Shaping a nanobody against a fungal thioredoxin

The target was thioredoxin, a small redox protein, from Agaricomycetidae.

Its sequence was: MVEKIESMEQFQKLINGDVPVVIDCYADWCGPCRTIAPIFAKLSDEFTQVKFYKLNIDEQQDISNKLQIRSIPAFFIFRKGNKIEELVGANPSALRVRIHRSLAGCPS

The starting nanobody was: QVQLVESGGGLVQAGGSLRLSCAVSGRTISNYFLGWFRQAPGKEREFVAGIPWSRGSTYVADSAKGRFTISRDNAKNSVYLQMDSLKPEDTALYYCAAISNDYVQNWDSASSYAYWGQGTQVTVSS

The two are predicted to dock like this:
Amino acid sequence: MVEKIESMEQFQKLINGDVPVVIDCYADWCGPCRTIAPIFAKLSDEFTQVKFYKLNIDEQQDISNKLQIRSIPAFFIFRKGNKIEELVGANPSALRVRIHRSLAGCPS
Amino acid sequence: QVQLVESGGGLVQAGGSLRLSCAVSGRTISNYFLGWFRQAPGKEREFVAGIPWSRGSTYVADSAKGRFTISRDNAKNSVYLQMDSLKPEDTALYYCAAISNDYVQNWDSASSYAYWGQGTQVTVSS
């Protein structure tokens, strides 16, 4: 299940949580973003221990500026306020590897 | 194919303003992302600002934020760069560039862009 980030307050609460959060940063005009979106959704069904969110950089310009986004799609994984993974570009296998890696440091 | 023609460059005193225009022609321009780049002598091309031809927000480099505004007029097939509070370090050859939305990932990298205008010179005197 992929949920949408709709405010800076929500973003801050998500990234500071104990569970890894992976964020798909996109824009509606972005072709590669549309291509990877269904793959991101399938990964959300596979990695149920990770929270999956999407961020429209045109709707959330303050968050986009805070993340210093210069390229899309961009994927960020946060945990406990720290960016632990980053991927730029529509690369499904690299994305899967980073999501899997984000679980290595999680307490059970 | 997309063709780009810049205009509006010139000599201006520091603190002044200029408005650059980029006339865009070609097929399927609605599927393109447009950018302004600049190149000072002896330097590499530097991203200034970008805008998708369709719906979306604008993207402005940190060095230009608060001073430069990019806009478009779809009816006139044109993209504009309004440059205010100009400084001598803004002196450069300014280029309009385009890349298909199907390939755009890194909008601030000159190597990403497939189509380029010939450039228009902006010279800011002190």

The site lay mostly in the target's loops, around Trp29, Asp58, Arg70 to Ile72, and Val88 to Ala90. Residues are numbered sequentially along each chain, without an antibody scheme. Every structure and effect here came from computational prediction, and none was measured.

The first design carried V104S, replacing a CDR3 valine that rested against the target's Trp29. Predicted affinity fell. The serine only grazed the target, and the nanobody shifted, its Arg55 gaining a salt bridge to target Asp28 while its Tyr59 left Trp29. The valine's nonpolar bulk probably helped seat the binder.

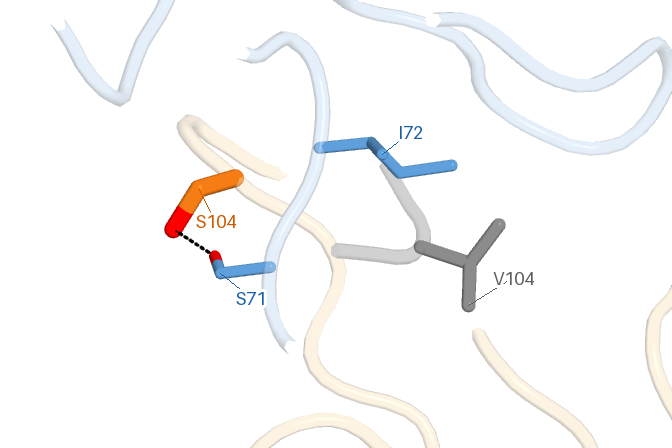
V104S is shown with the old side chain gray, the new one orange, and target Ser71 and Ile72 blue. Only one of the repeated predictions is pictured each time, with dashes for its possible hydrogen bonds; the discussion ignores those that don't recur across predictions.

Back on the starting sequence, S54W/R55H/Y59N changed CDR2. Ser54 and Arg55 had only brushed target Trp29, whereas Tyr59 hydrogen-bonded to target Trp29 and Asp58 and lay against Ile57. This design was predicted to bind far more weakly, with no reliable placement. Losing the tyrosine was a plausible cause, though not an isolated one.

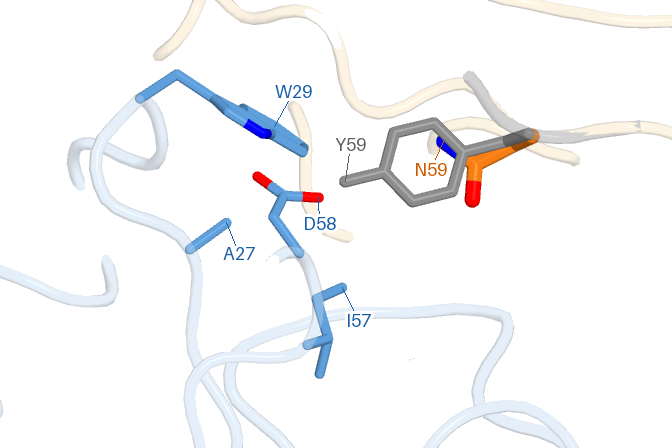
Y59N is shown with target Ala27, Trp29, Ile57 and Asp58.

D102S replaced a CDR3 aspartate that skimmed target Gly31, Pro32 and Arg34. It was predicted to impair binding, and the pose became uncertain. Such faint contacts explained little, although attraction to Arg34 may have mattered.

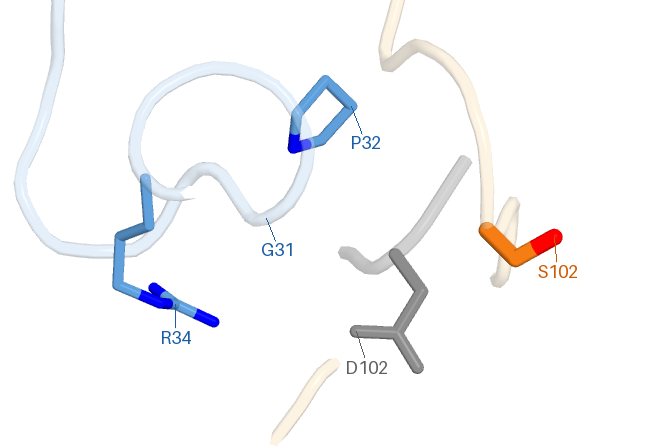
D102S appears beside target Gly31, Pro32 and Arg34.

P52L/S57A/D108S removed a proline lying on target Trp29, a serine hydrogen-bonded to target Asp58, and an aspartate against target Arg70. Predicted affinity fell sharply. No dependable complex emerged, perhaps because several supports changed at once.

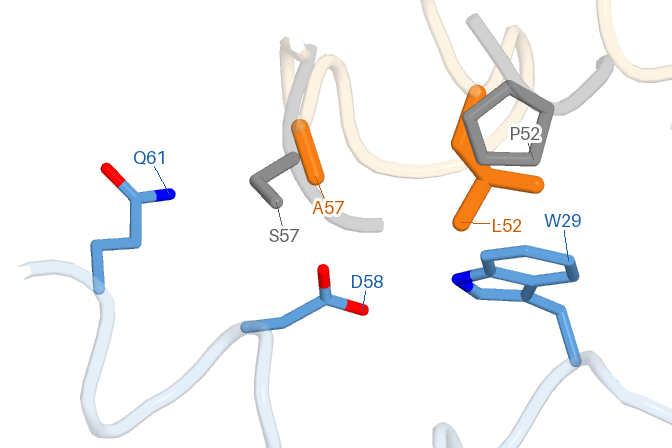
S57A and P52L are drawn with target Trp29, Asp58 and Gln61.

P52F/N106Y/D108Y put aromatic rings in place of that same proline and aspartate, and of CDR3's Asn106, which lightly touched target Arg70 and Ser71. The set was predicted to impair binding severely. The binder had no settled position, and crowding near target Trp29 was one possible reason.

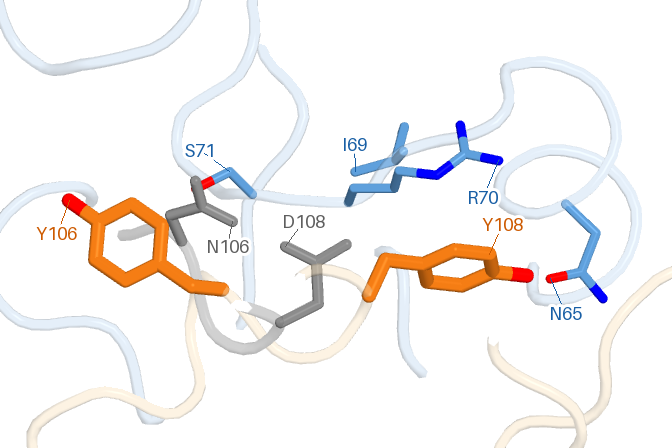
N106Y and D108Y appear with target Asn65, Ile69, Arg70 and Ser71.

P52V/N101H/D108F again changed the binder's Pro52 and Asp108, along with Asn101, which met target Trp29 and made a backbone hydrogen bond to Gly31. Predicted affinity fell. The new side chains still reached Trp29 or Arg70, but the Gly31 bond was gone and binder Ser57 no longer packed against target Asp58. Either loss might have contributed.

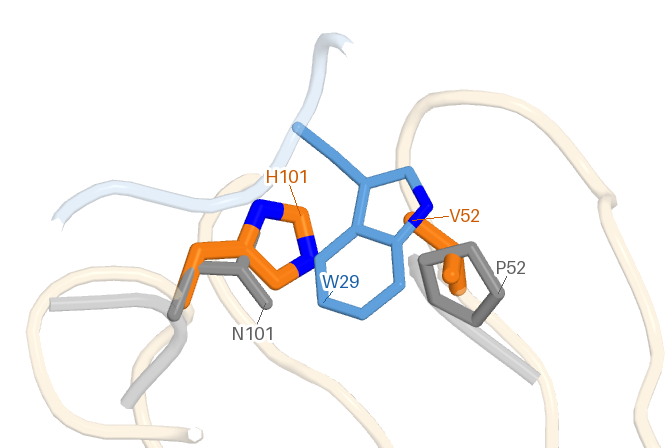
N101H and P52V are shown with target Trp29.

D102Q/V104P/D108N altered CDR3 where it skirted target Pro32 and leaned on Trp29 and Arg70. The result was predicted to bind much more weakly and could not be placed with confidence. Proline may have distorted the loop, but two negative charges also disappeared.

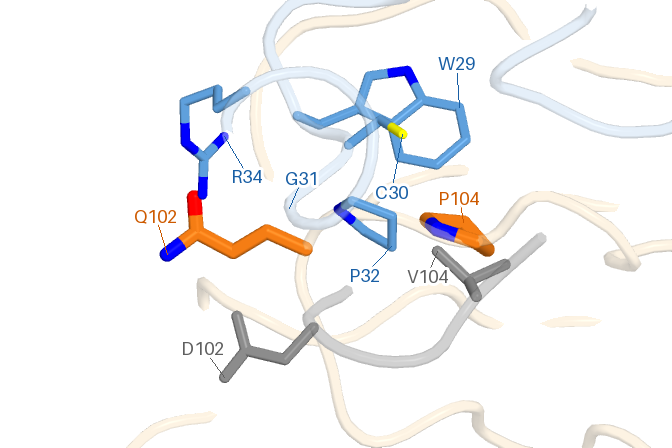
D102Q and V104P appear with target Trp29 through Pro32, and Arg34.

D102E/N106Y/D108S changed two marginal CDR3 contacts and the aspartate against target Arg70. It was predicted to impair binding. Tyr106 reached target Ser71 and Val88, while Ser108 hardly met Arg70, so the new packing perhaps failed to repay the old. The starting nanobody remained the running best.

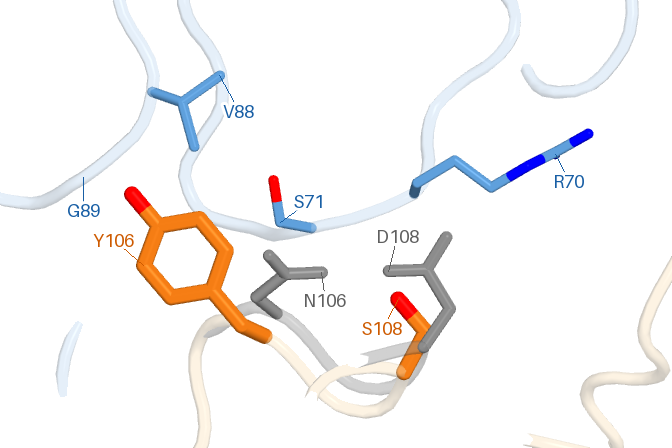
N106Y and D108S are drawn with target Arg70, Ser71, Val88 and Gly89.

R55Y replaced the CDR2 arginine that only brushed target Trp29. Predicted affinity rose, making this the running best. The tyrosine lay against target Asp28 and Trp29, suggesting that a flat ring covered this patch better than a flexible, charged chain.

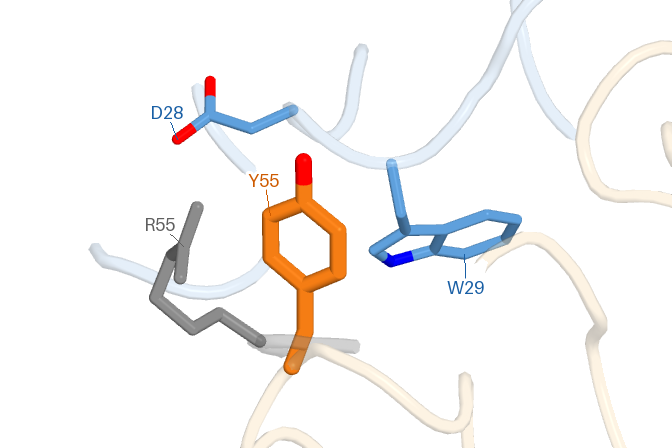
R55Y is shown with target Asp28 and Trp29.

On that background came D108Y, where the aspartate now both packed against target Arg70 and formed a salt bridge with it. The mutation was predicted to improve binding and was kept. Tyrosine retained the packing, while a hydrogen bond to target Ser71 passed from binder Asn106 to the backbone of Gln105. A ring lying along arginine may have more than replaced the charge pair.

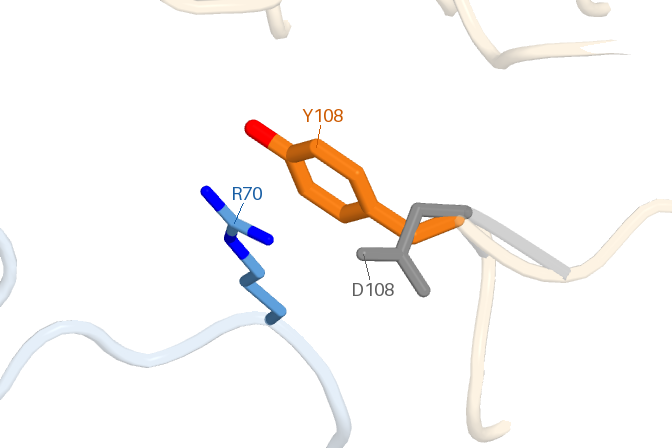
D108Y appears beside target Arg70.

N101S/Q105Y/Y108P followed in CDR3. Asn101 had contacted target Trp29 and Gly31, and Tyr108 target Arg70. Gln105 had touched target Pro32 and Pro73, with hydrogen bonds to Ser71, Ile72 and Ala90. This design was predicted to bind more tightly and became the running best.

Tyr105 now lay against Trp29 and Pro32 and kept the backbone bond to Ile72. Pro108 still met Arg70, while Ser101 made little contact. Binder Tyr55 and Tyr103 gained bonds to the backbones of target Asp28 and Ala90, and binder Val104 moved from Trp29 to Gly89. The new ring plausibly helped reseat the loop, but the three mutations shared the credit.

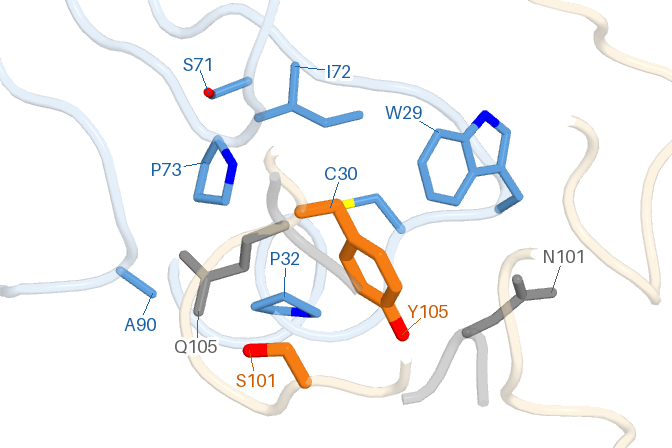
Q105Y and N101S are shown with target residues including Trp29, Pro32, Ile72 and Ala90.

Y103F/Y105F/W107R altered the CDR3 aromatics. Tyr103 had contacted target Val88 to Ala90, Tyr105 target Trp29 and Pro32, and Trp107 target Trp29 and Arg70 to Ile72. Predicted affinity dropped steeply, leaving no trustworthy pose. Trading a broad ring for a positive charge beside Arg70 looked costly, though the missing hydroxyls could also have mattered.

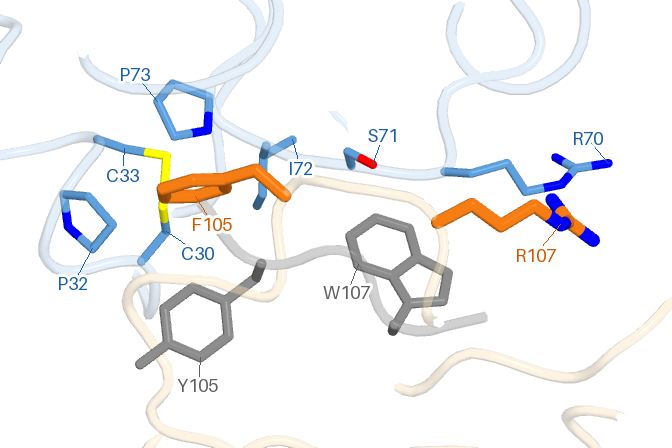
Y105F and W107R appear with target residues including Pro32 and Arg70 through Pro73.

S57M replaced the running best's CDR2 serine, which hydrogen-bonded to target Asp58. This was predicted to impair binding greatly. Methionine touched target Asp58 and Gln61 but hydrogen-bonded only through its backbone, and binder Tyr55 lost its hold on Asp28 and Trp29. The longer chain probably displaced CDR2, at a cost that a new bond from binder Asn31 to target Arg34 did not offset.

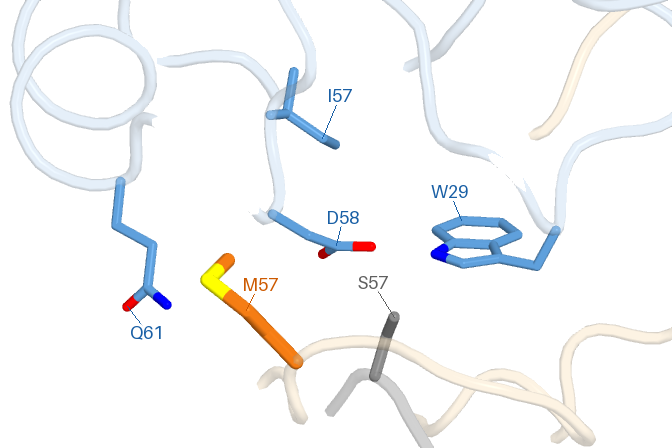
S57M is drawn with target Trp29, Ile57, Asp58 and Gln61.

D102L/N106D/W107D changed the binder's peripheral Asp102, its Asn106, bonded to target Ser71, and its Trp107, which spanned target Trp29 and Arg70 to Ile72. The design was predicted to bind far more weakly, with no convincing arrangement. As before, losing the tryptophan was a likely cause, although it never changed alone.

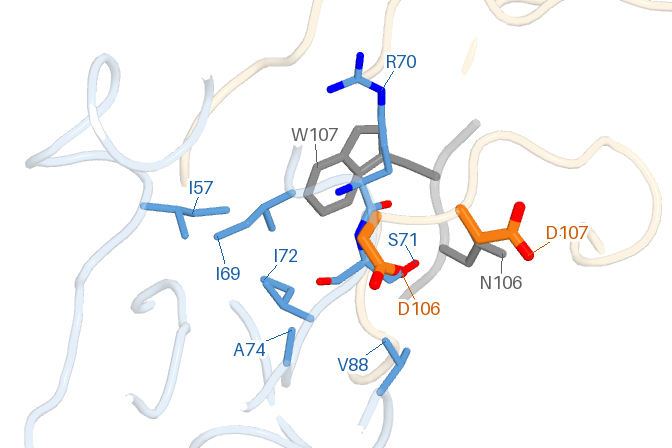
W107D and N106D appear with target residues including Ile57 and Ile69 through Ile72.

Y105M removed only the ring that covered target Trp29 and Pro32 in the running best. Predicted affinity fell a long way. Methionine kept the Trp29 contact and the backbone bond to target Ile72, but lost Pro32. Despite new contacts elsewhere, the bonds from binder Tyr55, Tyr103 and Asn106 to target Asp28, Ala90 and Ser71 went too. The tyrosine's shape seemed to organize the surrounding interface.

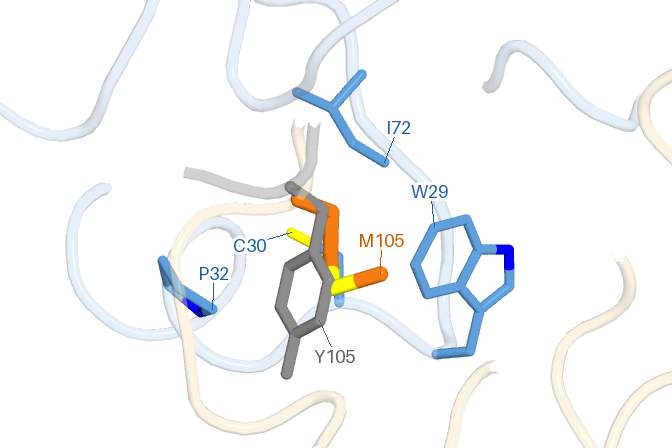
Y105M is shown with target Trp29, Cys30, Pro32 and Ile72.

I99F/S101N/S112A, again on the running best, changed CDR3's Ile99 and Ser112, neither in steady contact with the target, and Ser101, which grazed target Pro32. It was predicted to improve binding and was kept. Phe99 and Ala112 made no lasting contact, Asn101 only brushed Pro32, and binder Asn106 let go of target Ser71. The contacts did not explain the gain.

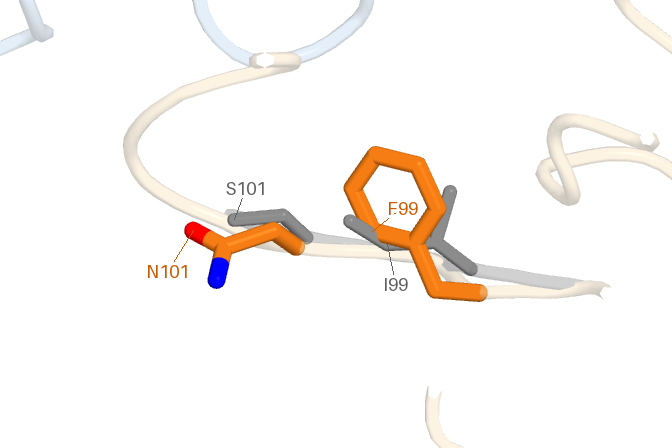
S101N and I99F are shown, with no target residue near enough to draw.

That design was the overall best, predicted to bind far more tightly than the start, with a confidently modelled interface. Its net mutations were R55Y/I99F/Q105Y/D108P/S112A.

Its sequence was: QVQLVESGGGLVQAGGSLRLSCAVSGRTISNYFLGWFRQAPGKEREFVAGIPWSYGSTYVADSAKGRFTISRDNAKNSVYLQMDSLKPEDTALYYCAAFSNDYVYNWPSASAYAYWGQGTQVTVSS

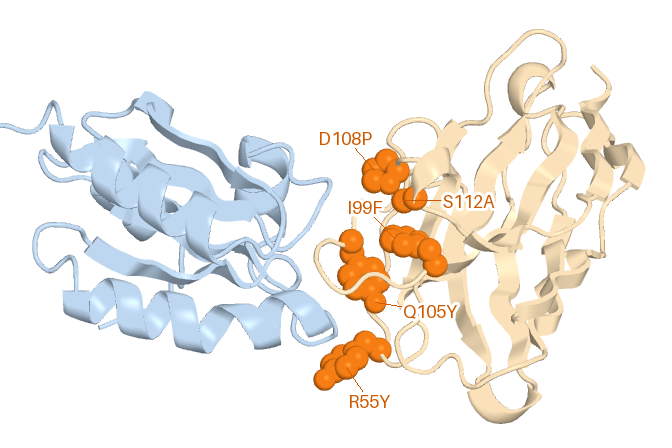
The final complex shows the target pale blue, the binder pale orange, and side chains differing from the start as orange spheres.

So what did this target want? The predictions favored surrounding its Trp29 with rings, supplied by binder Phe33, Pro52, Tyr55, Tyr59, Tyr105 and Trp107. Single mutations supported tyrosine at 55 and at 105, where it also reached target Pro32. Target Asp58 suited hydroxyl partners, the binder's small Ser57 and its Tyr59. Target Ile72 and Ala90 paired with the CDR3 backbone, while target Arg70 accepted tyrosine or proline at binder position 108 without a salt bridge.

The predictions disfavored methionine at 57 or 105 and, in the starting nanobody, serine at 102 or 104. They also argued against replacing binder Pro52, Tyr59 or Trp107, though that evidence came only from combined mutations.